Engineer: The target is endoribonuclease YbeY from a candidate division WOR-3 bacterium: MKMEPGKTRIKIYNLAENKFCDESKLKKIVMDVLKKERVYSLTLVNIIIANASYLKELNKKFFKHNKTTNVISFNLGDTGEIYISNDEVDIPEDLYYYMVHGLLHILGYDHKTKKTESFMDAKCRKYIKKFLSD

The starting minibinder is: DVAELVAAAFRRLFNNEGAGIPIIDSDGSSVFRAPKPLDEMTPEELRAMYKVAYLFFKVMEEYAEEQGNEELAENYRKAQEKAERKIEKYSQ

Predicted complex (target, then binder):
């Protein structure tokens, strides 16, 4: 089974001007995850890197949480939305990790238990590993 | 408060079909997700999902405009138009 080239559009909005945002590499990571997870239902994935106050307002609007957060993800069926807090990104690995973490949530993974949390963390780190050696 | 209505509608519509529950993990992530793949949804479920998506995109357009993020606001306007077409498609 193969994913059709160009079927999933990946758009990246670096609102916080994070210096580690390499759009080409981020898009390659997302495409690799979608291919290996055999996901063909998403036509658009938006990645938004914003400051902590931006995400705090989203938490307030949609989750009734008045707190900062590292990642917010929405699965709207054929569109995935991933918001990453710039304040939590100190090295490139952080950005890749939070992006993949949010993407796996969109795909149906969770971490309601310590076992599933550990599994999801290991999966995130496996996906980003080959992109860290450059 | 339109954002709260969208969030409540999304949770109500999809929570009872499985996972779609806000999750805050040790890293503070929050998530909403559809409870099943699009190709498993009935036309009525698809119409409802796109109505929720339309309202979500409208809220996010307004927020992007408030923050001066015009390129992102335009992205959400296009997403609204797509959702409107899908709503119409599944109303028949």
């Amino acid at each position: 089974m193969k994913m059709e080239p160009g079927k999933t559009r990946i758009k990246i909005y670096n609102l916080a001007e994070n210096k580690f945002c390499d759009e080409s590499k981020l898009k390659k990571i997302v495409m690799d995850v979608l291919k290996k997870e055999r996901v063909y239902s998403l036509t658009l994935v938006n990645i938004i890197i914003a400051n902590a106050s931006y995400l705090k307002e989203l938490n307030k609007k949609f989750f009734k949480h008045n707190k900062t957060t590292n990642v917010i993800s929405f699965n709207l069926g054929d569109t995935g939305e991933i918001y990453i807090s710039n304040d939590e990104v100190d090295i490139p690995e952080d950005l890749y990790y939070y992006m993949v973490h949010g993407l796996l949530h969109i795909l149906g993974y969770d971490h309601k238990t310590k076992k599933t949390e550990s599994f999801m963390d290991a999966k995130c780190r496996k996906y980003i590993k080959k992109f860290l050696s450059d | 408060d339109v954002a709260e209505l969208v969030a409540a509608a999304f949770r109500r519509l999809f929570n009872n079909e499985g996972a779609g529950i806000p999750i805050i993990d040790s890293d503070g992530s929050s998530v909403f997700r559809a409870p099943k793949p699009l190709d498993e949804m009935t036309p009525e479920e698809l119409r409802a999902m796109y109505k929720v998506a339309y309202l979500f995109f409208k809220v996010m357009e307004e927020y992007a405009e408030e923050q001066g993020n015009e390129e992102l606001a335009e992205n959400y306007r296009k997403a609204q138009e797509k959702a409107e077409r899908k709503i119409e498609k599944y109303s028949q």

Analyst: All structures and outcomes here are computed predictions, untested by experiment.

Engineer: With K82R in helix 3, would the binder hold the target more firmly?

Analyst: No, about as firmly, by prediction. Lys82 hydrogen-bonds to target Thr43 and forms a salt bridge with Asp78. Arginine only grazes target Leu44 and Thr79, so those polar links seem dispensable.

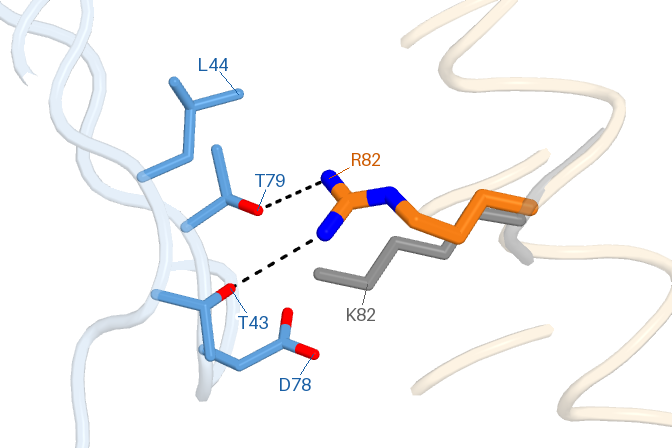
K82R near target Thr43 and Asp78, with the old side chain gray, the new one orange and target residues blue. Here and below, any dashes link polar atoms that lie close in one sampled model; only those that persist from model to model count as bonds in the text.

Engineer: What is the net effect of the loop substitution S26D?

Analyst: None is predicted. Serine skims target Glu117, and aspartate skims His111 and Lys112. Neither engages closely.

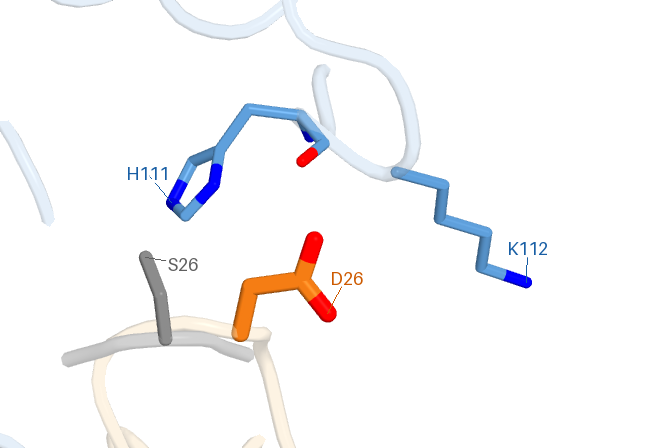
S26D near target His111 and Lys112, with the old binder overlaid on the new pose.

Engineer: Does Y50H, in helix 2, bind more tightly?

Analyst: No, the modelled binding is about as tight. Tyr50 hydrogen-bonds to and rests against target Asp78. The shorter histidine hardly reaches it, apparently at little cost.

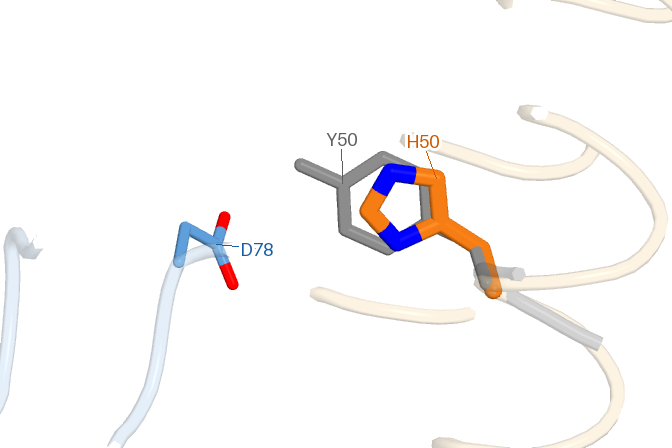
Y50H beside target Asp78.

Engineer: Is E4L/S26A/M49Q/L72Y likely to reinforce the interaction?

Analyst: No, it is predicted to undermine it severely, leaving no reliable pose. Originally, Glu4 in helix 1 pairs with target Lys64, Met49 meets target Gly77, and Leu72 in helix 3 nestles against target Tyr13 and Ile48. Tyrosine might crowd that spot, but no substitution is isolated.

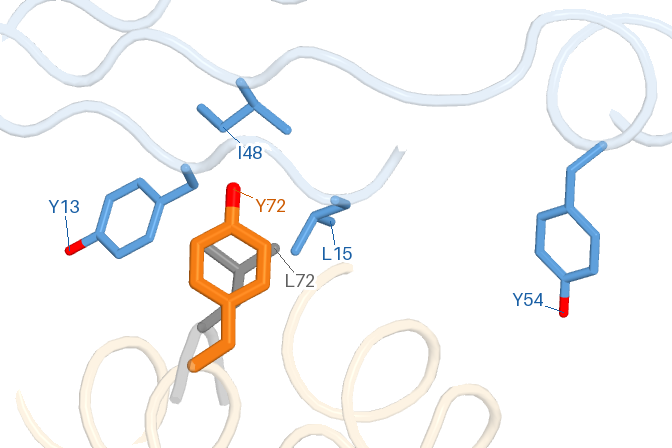
L72Y among target Tyr13, Leu15, Ile48 and Tyr54.

Engineer: Would M49F alone, in helix 2, give a firmer hold?

Analyst: No, a weaker one is expected. Phenylalanine keeps the contact with target Gly77 and adds Leu76, while binder Tyr50 stops packing against target Asp78. The rigid ring may fit this loop less well than flexible methionine.

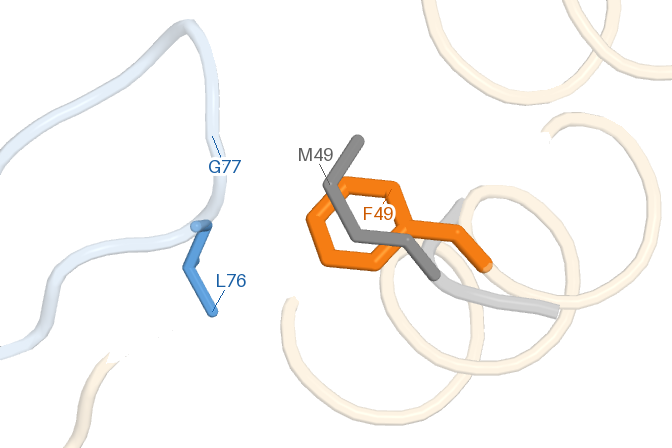
M49F beside target Leu76 and Gly77.

Engineer: What does E4K/G28A/L38A/Y76F do to binding overall?

Analyst: It brings a large predicted loss, and the binder's placement becomes uncertain. Lys4 reverses the charge facing target Lys64, and Phe76 lacks the hydroxyl that bonded helix 3 to target Glu81 and Tyr83. In the binder's loops, Gly28 had bonded to target Thr69, and Leu38 had touched target Gly77 and Asp78. Any of these changes could matter.

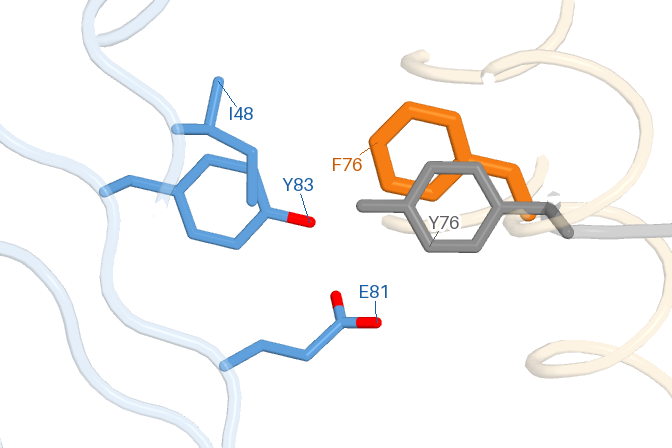
Y76F near target Ile48, Glu81 and Tyr83.

Engineer: Is the V6L design a tighter binder?

Analyst: No, it is computed to be about as tight. Either hydrophobic side chain on helix 1 leans on target Phe62.

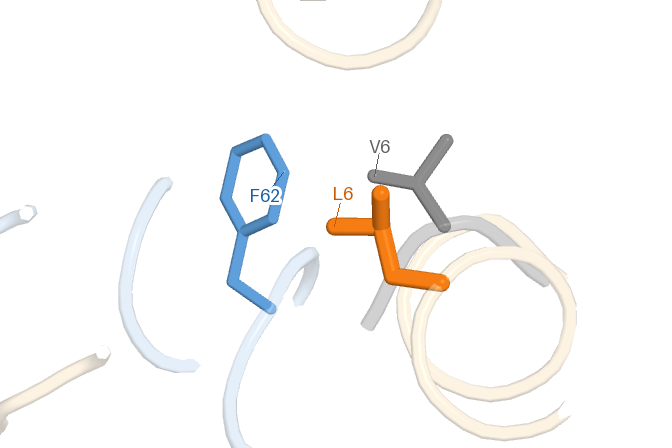
V6L beside target Phe62.

Engineer: Should T42S strengthen the interaction?

Analyst: No, the prediction leaves it as is. Neither residue at this loop position makes lasting contact with the target.

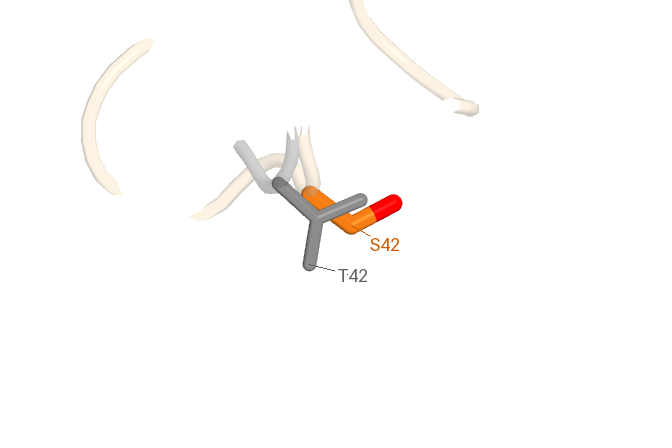
T42S, with no target residue near enough to draw.

Engineer: Would the binder grip more firmly with P22E/I24V/F32V/F56L?

Analyst: No, far less firmly in the prediction. Loop residue Pro22 and Ile24 in strand 1 lay against target Phe63 and His65 respectively; their replacements lose those contacts, and binder Asp25 lets go of target His111. Val32 retains the strand pairing, and Leu56 in helix 2 still meets target Phe62 and Phe74. Poorer coverage of this aromatic surface is a plausible cause.

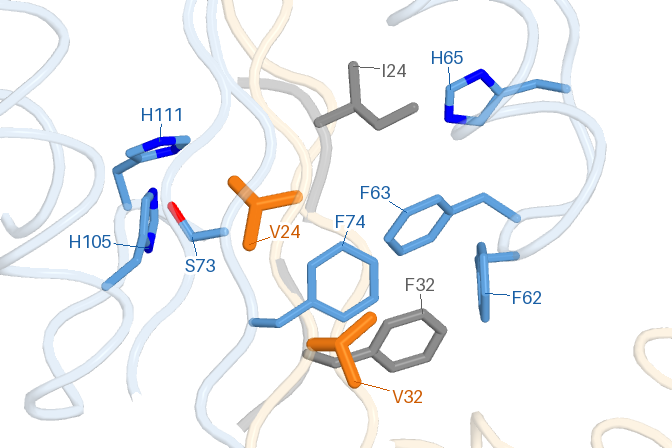
F32V and I24V near target Phe63, His65, Phe74 and His105.

Engineer: What is the net result of G28F/F32Y/F57Y/M60L?

Analyst: A predicted gain in binding, so this replaces the start as the parent sequence for further substitutions. Gly28 offered only a backbone hydrogen bond to target Thr69. Phe28 keeps it, adds backbone bonds to target Asn70 and Val71, and settles against Tyr97, Tyr98 and His101. In strand 2, Tyr32 preserves the backbone pairing but loses target Phe74. In helix 2, Tyr57 gains a hydrogen bond to target Thr79, and Leu60 keeps methionine's partners. Filling the aromatic site at binder position 28 is an attractive explanation, though the gain belongs to the whole set.

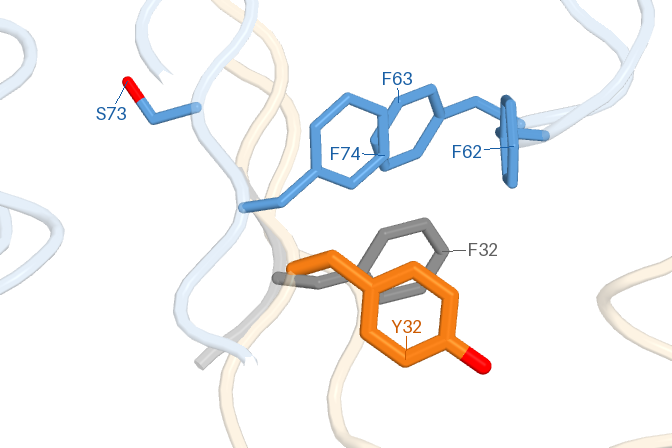
F32Y among target Phe62, Phe63, Ser73 and Phe74.

Engineer: Does adding E4D give tighter binding than that parent sequence?

Analyst: No, predicted binding is much the same. The shorter aspartate gives up packing against target Lys64 but keeps the salt bridge, which may suffice.

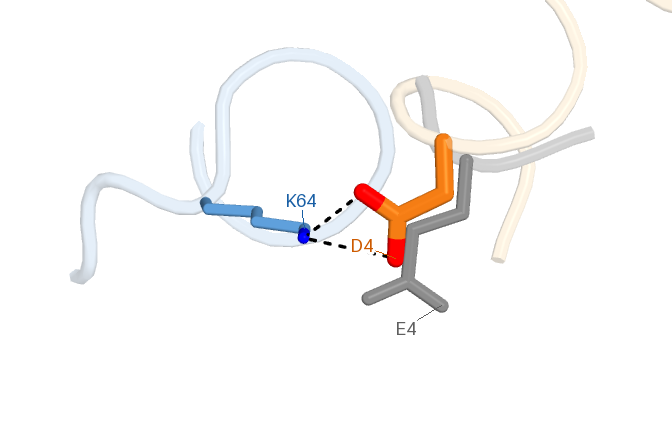
E4D beside target Lys64.

Engineer: Is S29E/R33I/L60F/L72V likely to bolster the interaction?

Analyst: No, it is expected to weaken it greatly, and no dependable pose emerges. In strand 2, Ser29 had hydrogen-bonded to target His105, and Arg33 to the backbone of target His105 and Tyr109, which isoleucine's side chain cannot do. Both leucines had hydrophobic partners, so resizing them may also hurt.

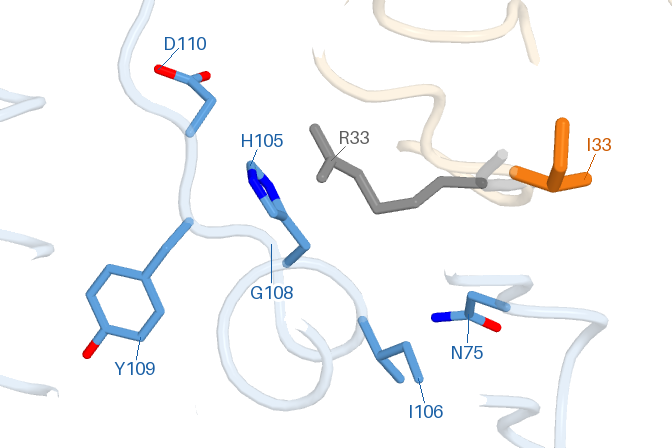
R33I overlaid on the earlier pose, near target Asn75, His105, Gly108 and Tyr109.

Engineer: Would R33Y/L60F/A64T/Q67T hold on more firmly?

Analyst: No, much less firmly by prediction, again without a trustworthy pose. Ala64 and Gln67 in helix 2 had contacted target Tyr54. This design and the previous one both remove Arg33 and enlarge Leu60, which sat against target Leu58, Phe62 and Tyr83. That casts suspicion on both changes without separating them.

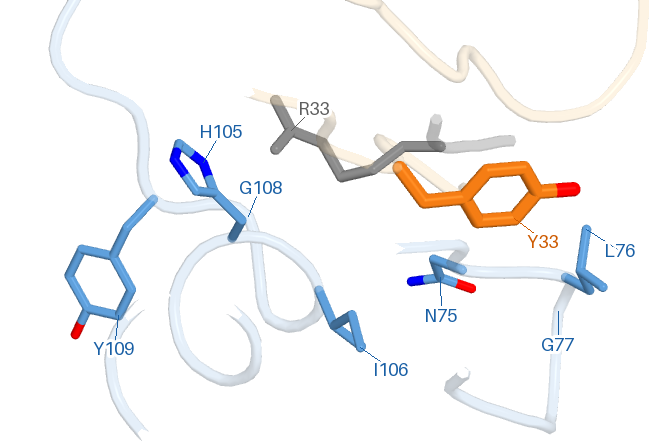
R33Y overlaid on the earlier pose, near target Asn75, His105, Gly108 and Tyr109.

Engineer: On balance, how does D25H/V31Y/A64L/N75F affect binding?

Analyst: The computed loss is large, and the new contacts cannot be read reliably. In the parent sequence, Asp25 has no steady partner, while Val31, Ala64 and Asn75 meet target His105, Tyr54 and Tyr13 respectively. Every replacement is bulkier, so crowding is possible.

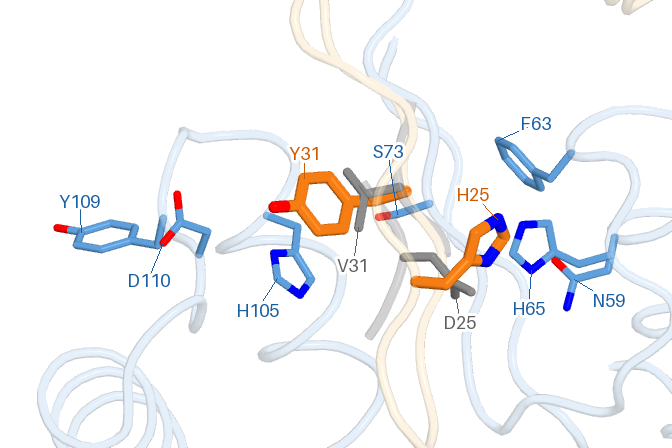
V31Y and D25H near target Phe63, His65 and His105.

Engineer: Does Y63T, in helix 2, bind more tightly than the parent sequence?

Analyst: Yes, it is predicted to, and it becomes the new parent sequence. Tyrosine lay across target Tyr54, Glu57, Leu58 and Lys61. Threonine still touches Tyr54 and Leu58 and now hydrogen-bonds to Lys61. Binder Glu66 also gains a salt bridge to that lysine, despite nearing the target's like-charged Glu57. A small polar residue may leave room for these links.

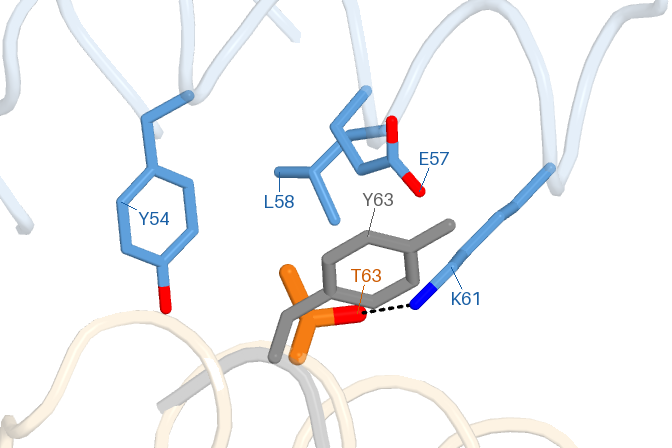
Y63T beside target Tyr54, Glu57, Leu58 and Lys61.

Engineer: Is Y76K, in helix 3, likely to reinforce binding?

Analyst: No, the prediction has it undermined. Lysine forms a salt bridge with target Glu81, and binder Asn75 gains a bond to target Asn46. These apparently cannot replace tyrosine's packing against target Glu81 and its hydrogen bonds to Glu81 and Tyr83.

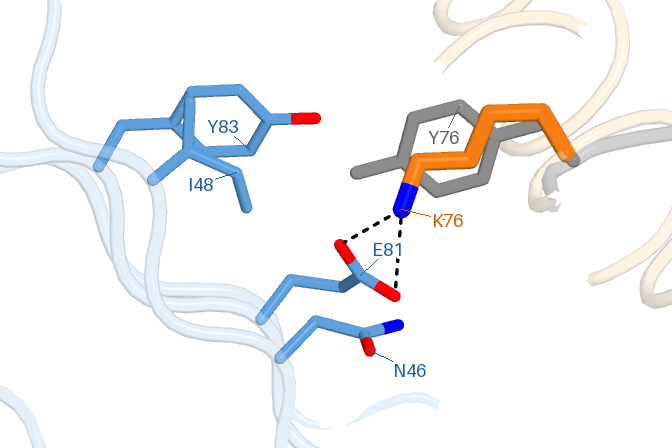
Y76K near target Asn46, Glu81 and Tyr83.

Engineer: Would D25T/S29Y/S30V/E66Y make the grip firmer?

Analyst: No, far weaker as modelled. Tyr29 takes over Ser30's backbone bonds to target Val71 and Ser73, and Val30 moves to target His105, suggesting that strand 2 slips by one residue. Asp25's bond to target His65 and Glu66's salt bridge to target Lys61 also disappear.

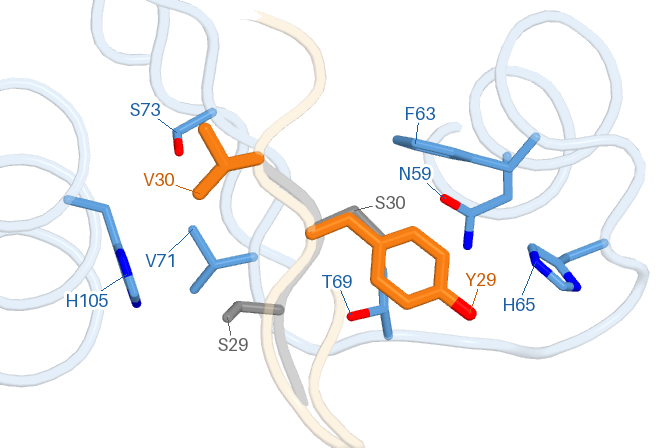
S29Y and S30V near target Asn59, Val71, Ser73 and His105.

Engineer: What net effect does D1E/E4P/M49K/F56N have?

Analyst: A large predicted loss, with a shifted pose. Binder positions 1 and 4 lose their salt bridges to target Lys64, and Lys49 meets target Gly77 instead of Leu76. Phe56 covered target Phe62, Phe74 and Leu76; polar asparagine loses Phe74 and probably suits that hydrophobic patch poorly, though its share of the damage is unknown.

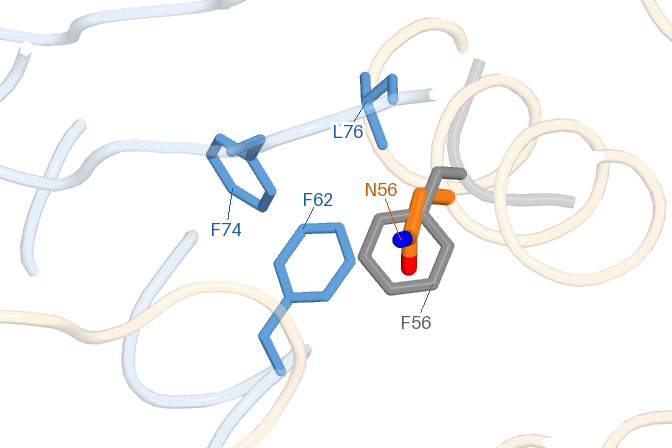
F56N among target Phe62, Phe74 and Leu76.

Engineer: Which design is best overall?

Analyst: The one carrying G28F/F32Y/F57Y/M60L/Y63T, predicted to bind far better than the start, with a confidently modelled interface: DVAELVAAAFRRLFNNEGAGIPIIDSDFSSVYRAPKPLDEMTPEELRAMYKVAYLFYKVLEETAEEQGNEELAENYRKAQEKAERKIEKYSQ

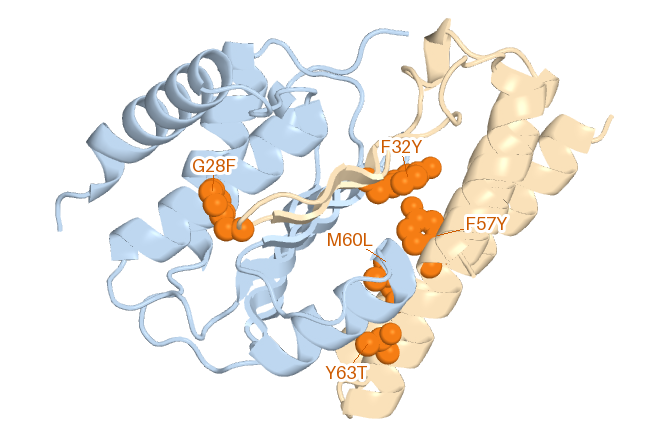
The final complex, with the target pale blue, the binder pale orange and side chains changed from the start as orange spheres.

Engineer: What does this target want from a binder?

Analyst: The predictions favor a binder strand paired with target Val71, Ser73 and Asn75, with small polar residues at binder positions 29 and 30, flanked by an aromatic at 28 and arginine at 33. They favor hydrophobic binder residues at 56 and 60 against target Phe62 and Phe74. These preferences are inferred from contacts and grouped substitutions.

Single substitutions support threonine at binder position 63, tyrosine over lysine at 76, and methionine over phenylalanine at 49. Positions 4, 6, 26, 42, 50 and 82 tolerate modest changes. The predictions caution against adding bulk at 29 to 31, making 56 polar, or trading a well-placed tyrosine for a salt bridge.